# Mutating a minibinder against a TetR family regulator

The target was a TetR family transcriptional regulator from Gammaproteobacteria.

Target sequence: MKQEKSAVPVRRKLADIRKGNSEQILTVAEKVFAERGYRGTTIAAIAEEAELPKANVLYYFKSKEALYRTVLSQQLTIWMRHMDAMTVEQHPRDALVSYIKNKIQQSQEHPHASKIFAAEILHGAEFLRQQLETDLKDQFERTCEVFRGWIAKKWMDPISPEHLIFMLWTSTQGYADHALQSCIMLEKNRLGDEDYDAGIELITRLVLKGCGIRLDE

Starting binder: VELEELRAFMKALEEAADDDESIAAVLRKIAGSDDELDEEAVERGQKKFKELHDKYEGDYQAMQLAKQ

Co-folded model of the target and the binder:
């Protein structure tokens, strides 16, 4: 008995190919935007780097602005997941260590997206403002409540949750956003695994000790 | 007819000047809008392009698999 050939397997295969193309375009766009800036980037340049016709890039993203907003939004979503992974039920010794590690790993693995985000903020966040005022603000408030819960449990000293978050963001993201300056100071062409590991260790040590969080002994 | 329309859309998008406003103008034209301020026509034009592209590429792939 022959099974009926179904349009469903073809549609799934086509959908998988289109998902792969969309992800490829986003990865290429991150690199091109980081290297050339928003103004210096064109859809044609992204298409050339992706080895796709411009019309095929425009199939997925109607404009350079749409593509740029997607790159920014994708990065912000990942960062918010790292924040959301911290809960009041976890001990801050464990949650903050994981958060710092994940943030430094993100800076190491996706430096282009971080730099584009930082540049957008410095230019006034035209393409991010709504997400900053809604999604990030909501996540920021939830994370502050987690920290207040830890303080109430006396697992952490009564410090400013808001300014701890600001410090955590800047210190971890600096390994992407300021990597050029760090490389120059260390006389390197690139930061290596040892540099990111040193960052994780130092930031973790300073945060745990500075917040009065007892180490596990 | 639809294949020729798809090819015309792809050609217009490929040939558009490489700035967002020029691309938006092509997308508005695909939607049948003359209004430079019609931001919703940009969305409709892209949707029309995507639907036609999906229909033609999907039908082609399905026909090739069915013949095997």
């Amino acid at each position: 008995m022959k099974q009926e050939k179904s349009a469903v397997p073809v549609r799934r295969k086509l959908a998988d190919i289109r998902k792969g193309n969309s992800e490829q375009i986003l990865t290429v766009a991150e690199k091109v935007f980081a290297e050339r800036g928003y103004r210096g980037t064109t859809i044609a340049a992204i298409a050339e780097e992706a080895e796709l016709p411009k019309a095929n890039v425009l199939y997925y993203f109607k404009s350079k602005e749409a593509l740029y907003r997607t790159v920014l939004s994708q990065q912000l979503t990942i960062w918010m997941r790292h924040m959301d992974a911290m809960t009041v039920e976890q001990h801050p010794r464990d949650a903050l260590v994981s958060y710092i590690k994940n943030k430094i790993q993100q800076s190491q693995e996706h430096p282009h997206a971080s730099k584009i985000f930082a540049a957008e903020i410095l230019h006034g966040a035209e393409f991010l403002r709504q997400q900053l005022e809604t999604d990030l603000k909501d996540q920021f408030e939830r994370t502050c409540e987690v920290f207040r819960g830890w303080i109430a449990k006396k697992w952490m000293d009564p410090i400013s949750p808001e300014h701890l978050i600001f410090m955590l963001w800047t210190s971890t993201q600096g390994y992407a956003d300021h990597a050029l300056q760090s490389c120059i100071m260390l006389e390197k062409n690139r930061l290596g695994d040892e540099d990111y590991d040193a960052g994780i260790e130092l930031i973790t040590r300073l945060v745990l000790k500075g917040c009065g969080i007892r180490l596990d002994e | 007819v639809e294949l020729e329309e798809l090819r015309a859309f792809m050609k217009a998008l490929e040939e558009a000047a490489d700035d967002d406003e020029s691309i938006a103008a092509v997308l508005r034209k695909i939607a049948g809008s003359d209004d430079e301020l019609d931001e919703e026509a940009v969305e409709r034009g892209q949707k029309k392009f995507k639907e036609l592209h999906d229909k033609y590429e999907g039908d082609y792939q399905a026909m090739q698999l069915a013949k095997q």

Nothing was measured at the bench; every structure and outcome here is a computed prediction.

## Round 1: E14W/D18L

In the binder's first helix, E14 hydrogen-bonded to the backbone of target K54 and A55. In the following loop, D18 bonded to target T42 and the backbone of I43 and A44. With E14W/D18L, computed binding went down sharply. The variant could not be placed reliably, perhaps because neither hydrophobic side chain could accept those hydrogen bonds.

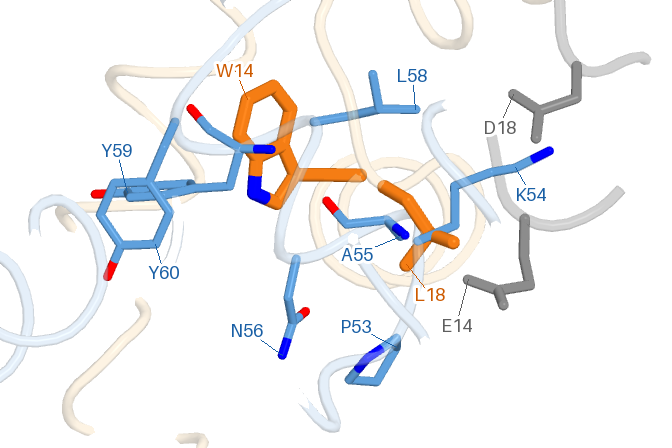
E14W/D18L with target K54, A55 and L58, showing old side chains in gray, new ones in orange and target residues in blue. Throughout, dashed lines are the polar contacts of just the one model drawn; the text counts only contacts that most of the models share.

## Round 2: D18T

D18T changed only the loop residue lying against target T42, I43 and A44. It scored far below the incumbent, still the starting design. No dependable pose emerged, suggesting that a hydroxyl on a branched side chain could not replace the carboxylate.

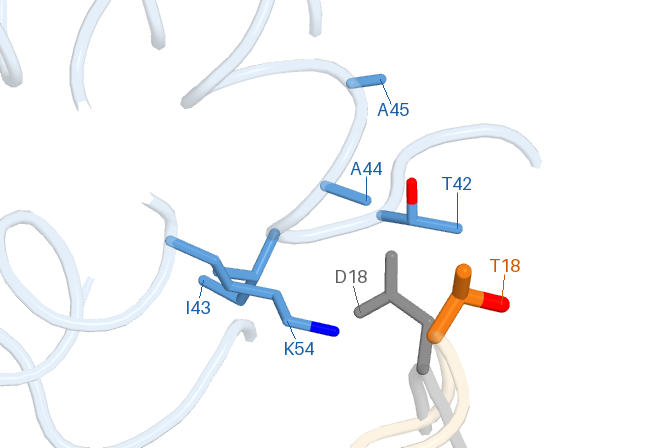
D18T with target T42, I43 and A44.

## Round 3: Q46Y/D54Q

In binder helix 3, Q46 bonded to the backbone of target L58 and rested on K62, while D54 paired with target R18 and bonded to Y59. Q46Y/D54Q left predicted affinity about the same, and the incumbent stayed. Y46 bonded to the backbone of target Y59; Q54 still touched target R18 but formed no salt bridge. Gains and losses may have cancelled.

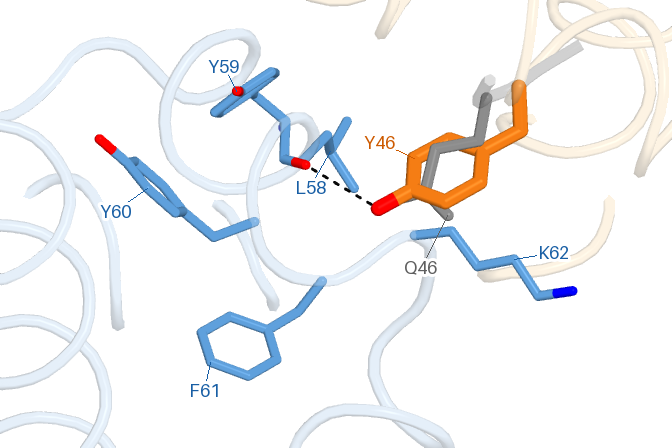
Q46Y with target L58, Y59 and K62.

## Round 4: Q46F/G58D

Q46F/G58D replaced the same glutamine and a helix 3 glycine that grazed target L14. The variant scored about level with the incumbent and was not kept. F46 lay against target K62 without a hydrogen bond, a loss possibly offset by the salt bridge from D58 to target R11.

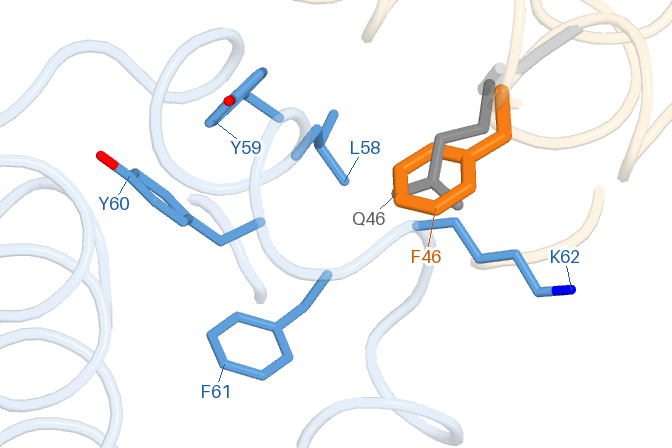
Q46F with target L58, F61 and K62.

## Round 5: D18W/D20E/A62D

These mutations altered the loop aspartate beside target T42, the helix 2 aspartate bonded to the backbone of target K64 and E65, and a helix 3 alanine near target V10. Predicted affinity was much lower, and the placement uncertain. Losing D18 could have sufficed, so the other two mutations could not be judged.

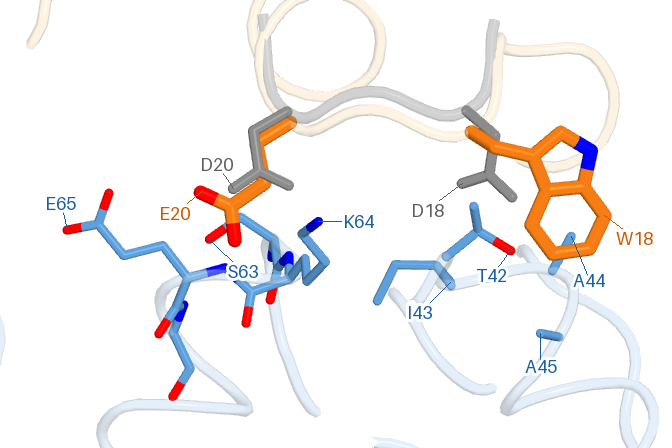
D18W/D20E with target T42, A44, K64 and E65.

## Round 6: Q46W/K50Q

Q46W/K50Q changed the glutamine contacting target L58 and K62, plus a lysine one turn along that leaned on target Y59. The modelled interaction got stronger, and the variant became the incumbent. W46 bonded to the backbone of target L58 and Y59 and lay against F61 and K62, while Q50 added a bond to the backbone of target Y59. Elsewhere, D18 gained a salt bridge to target K54. An indole offers both a broad face and a hydrogen-bond donor, which plausibly suited this site, although either mutation could have contributed.

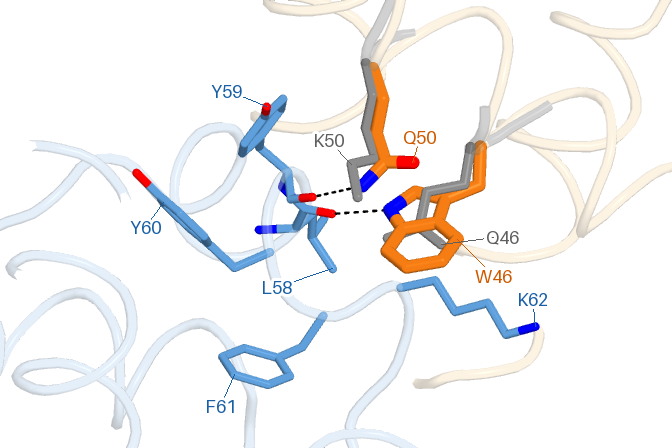
Q46W/K50Q with target L58, Y59, F61 and K62.

## Round 7: I23L/E57R

I23, in binder helix 2, touched target L58, and E57, in helix 3, just reached target R18. I23L/E57R was a poorer predicted binder than the incumbent. L23 kept its contact, while R57 lay against target L14 and R18. Repulsion between the arginines was a plausible cause, though the leucine's shape may also have mattered.

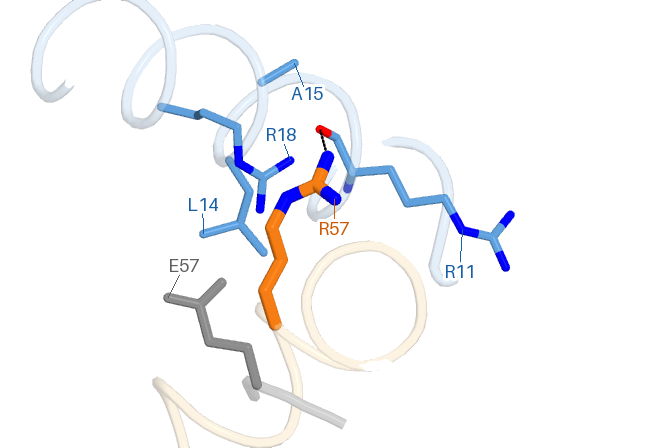
E57R with target L14 and R18.

## Round 8: L27K

L27K put a charge in place of a helix 2 leucine that brushed target K62. Computed binding went down. K27 bonded to the backbone of target K62, but D18 lost its salt bridge to target K54. The new bond may not have repaid the cost of bringing two lysines together.

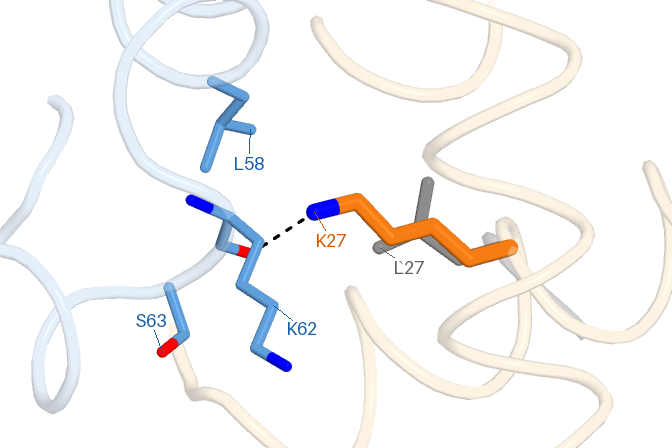
L27K with target L58, K62 and S63.

## Round 9: L13R/D18N

L13, in binder helix 1, nestled against target A55 and L58, while D18 engaged target T42, A44 and K54. L13R/D18N scored far below the incumbent and gave no reliable complex. Adding charge at a nonpolar patch and removing it from the loop could each have been responsible.

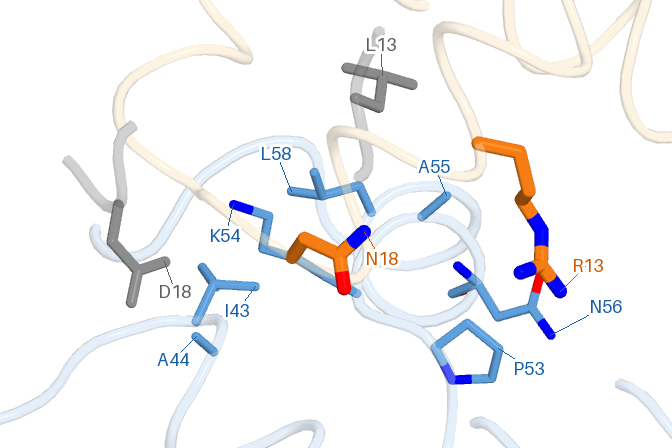
L13R/D18N with target A44, K54, A55 and L58.

## Round 10: E14L/A16D

E14 touched target P53 and bonded to the backbone of K54 and A55; the binder's loop residue A16 bonded to target K54 through its own backbone. With E14L/A16D, the modelled interaction got much weaker. No contacts could be trusted, but as in round 1, loss of the E14 carboxylate was a possible cause.

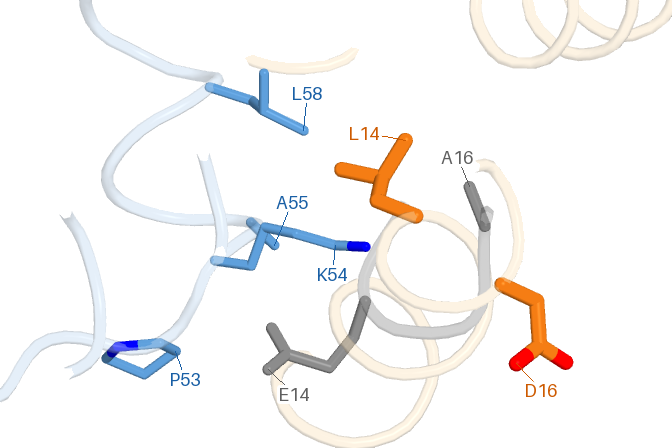
E14L/A16D with target P53, K54 and A55.

## Round 11: F49L/Q50M/H53F

All three helix 3 residues replaced here contacted target Y59, and Q50 also bonded to its backbone. Predicted affinity was far lower. The binder had no well-defined position, perhaps because the mixed aromatic and polar surface around that tyrosine had been disrupted.

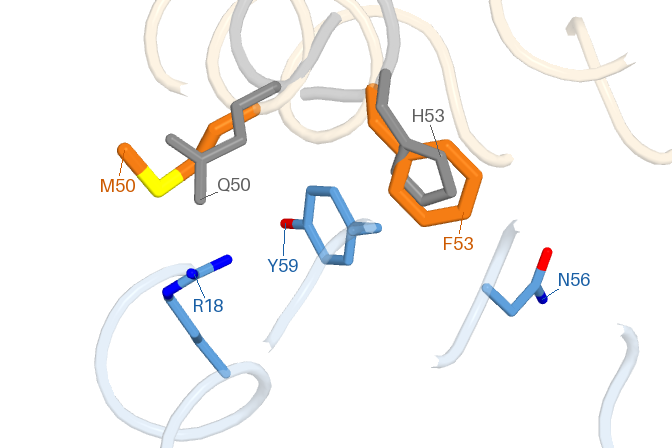
Q50M/H53F with target R18, N56 and Y59.

## Round 12: D18V

D18V placed a small hydrophobic residue where aspartate met target T42, A44 and K54. It scored below the incumbent. V18 made only glancing contact with target T42, presumably because its side chain could form neither hydrogen bonds nor a salt bridge.

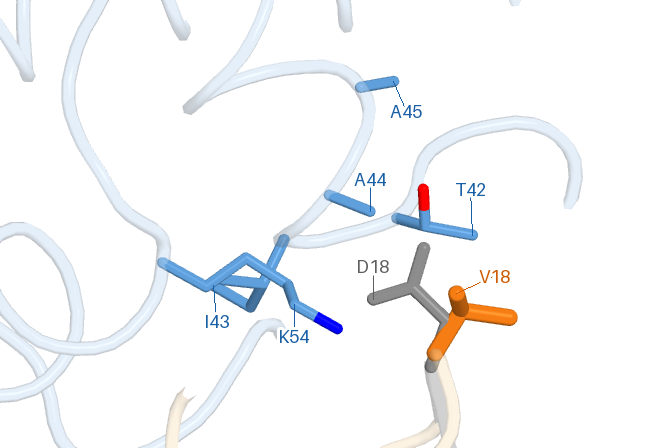
D18V with target T42, A44 and K54.

## Round 13: R7A

R7A shortened a helix 1 residue that had no lasting contact with the target. Computed binding went up, and the mutation joined Q46W/K50Q in the incumbent. A7 had no consistent target partner either, so the contacts did not explain the gain.

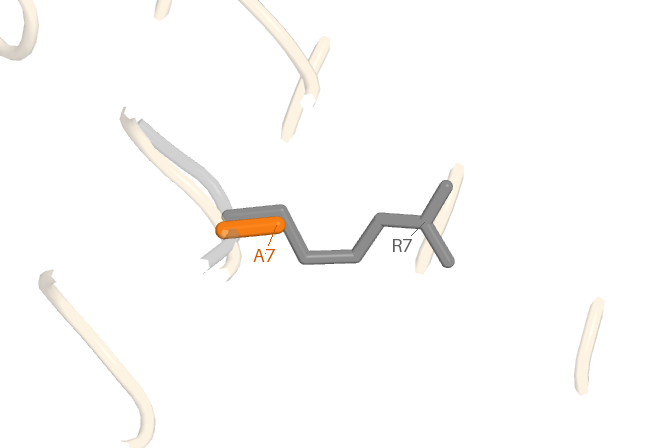
R7A, with no target residue near enough to draw.

## Round 14: W46Y/H53G

W46 contacted target L58, Y59, F61 and K62, and H53 rested on target Y59. W46Y/H53G was a much poorer predicted binder. Y46 bonded to the backbone of target Y59 and Y60 but no longer lay against F61, and neither G53 nor D54 packed against target Y59. Reduced packing probably hurt, and glycine may also have loosened helix 3.

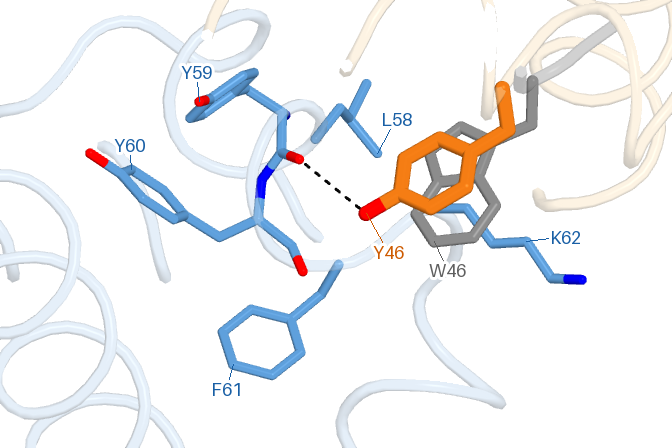
W46Y with target Y59, Y60, F61 and K62.

## Round 15: V1S/E43F/E57Y

V1, at the binder's N-terminus, had no regular target partner; in helix 3, E43 formed a salt bridge with target K62 and E57 skimmed target R18. With V1S/E43F/E57Y, predicted affinity was higher, and all three were carried forward. Y57 lay against target N56 and hydrogen-bonded to it, while S1 and F43 made no persistent contacts. H53 also gained a bond to target N56, and F49 reached target A55. The tyrosine seemed the likeliest contributor, but was not tested alone.

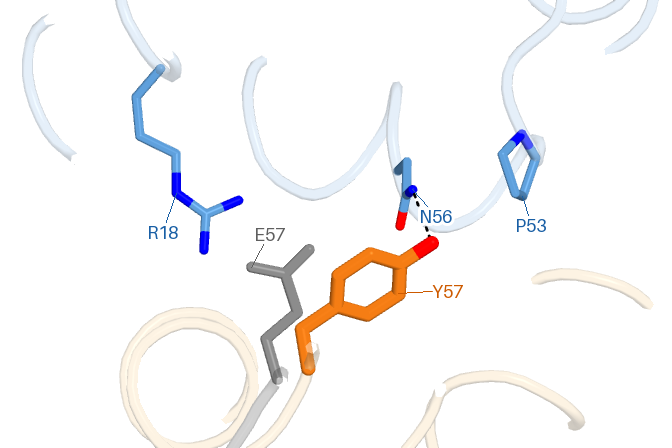
E57Y with target R18, P53 and N56.

## Round 16: D18L/Y57F

D18L/Y57F replaced the aspartate bonded to the backbone of target I43 and A44 and the tyrosine bonded to target N56. Computed binding went down steeply, leaving no credible pose. Given the earlier single mutations of D18, the loop change alone might have explained this.

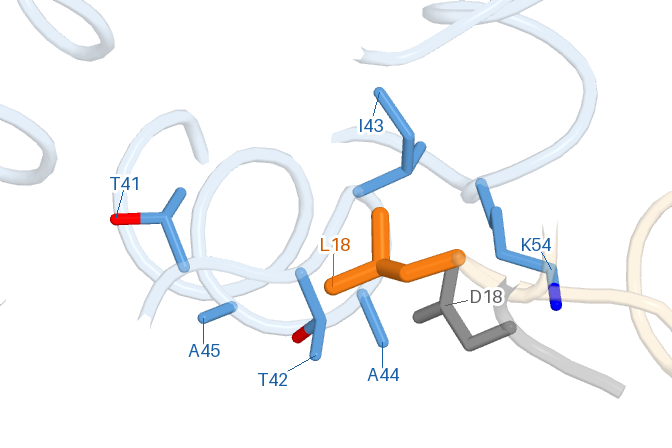
D18L with target T42, I43 and A44.

## Round 17: W46F/D54E/Y57D

Along binder helix 3, W46 bonded to the backbone of target L58 and Y59, D54 held target R18 and Y59, and Y57 met target N56. W46F/D54E/Y57D scored far below the incumbent. F46 touched target Y59 and K62 without hydrogen bonds, E54 lacked the salt bridge to target R18, and D57 found no stable partner. The losses probably added up.

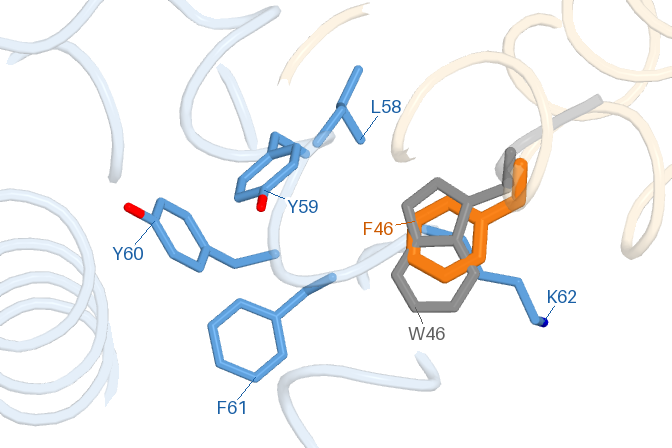
W46F with target L58, Y59 and K62.

## Round 18: W46Y

W46Y alone replaced the indole lying against target F61 and K62. The modelled interaction got weaker. Y46 bonded to the backbone of target Y59, Y60 and F61, but its packing shifted from F61 to Y59. Hydrogen bonding apparently could not make up for the fit of the larger ring.

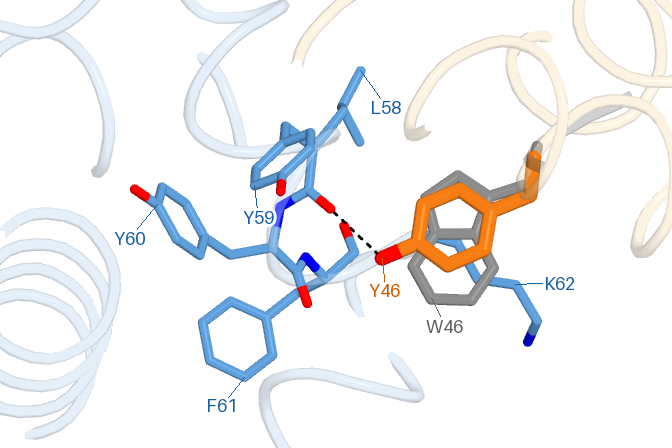
W46Y with target Y59, Y60, F61 and K62.

## The final design

The best design was the round 15 variant, V1S/R7A/E43F/Q46W/K50Q/E57Y, whose predicted affinity was far higher than the starting binder's.

Final sequence: SELEELAAFMKALEEAADDDESIAAVLRKIAGSDDELDEEAVFRGWKKFQELHDKYYGDYQAMQLAKQ

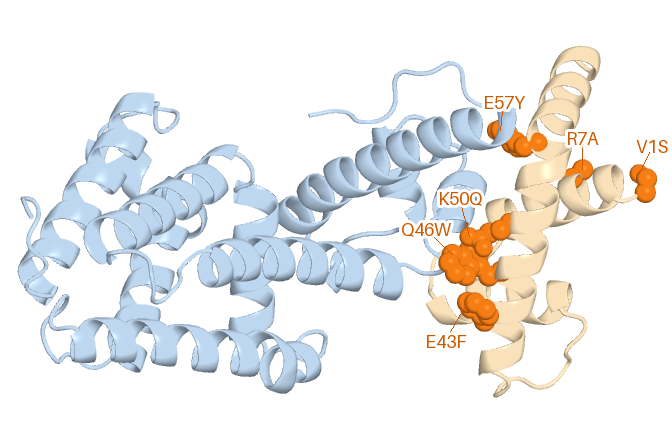
The final complex, with the target pale blue, the binder pale orange and side chains that differ from the start as orange spheres.

## What the target wants from a binder

The predictions most clearly favored aspartate at binder position 18, where a short carboxylate could meet the backbone of target I43 and A44. Every variant lacking it scored below its incumbent. E14 and D20 made similar bonds to the target backbone, and L13 covered target A55 and L58, although none of these was mutated alone.

On helix 3, the predictions preferred tryptophan to tyrosine at position 46. Combined mutations also supported surrounding target Y59 with aromatic F49, polar Q50 and H53, and acidic D54, which paired with target R18, and offering Y57 to target N56. Away from the interface, alanine was favored over arginine at position 7.

The models argued against replacing the backbone-binding acids with hydrophobic residues, stripping side chains from around target Y59, or adding positive charge beside target K62 and, less certainly, R18.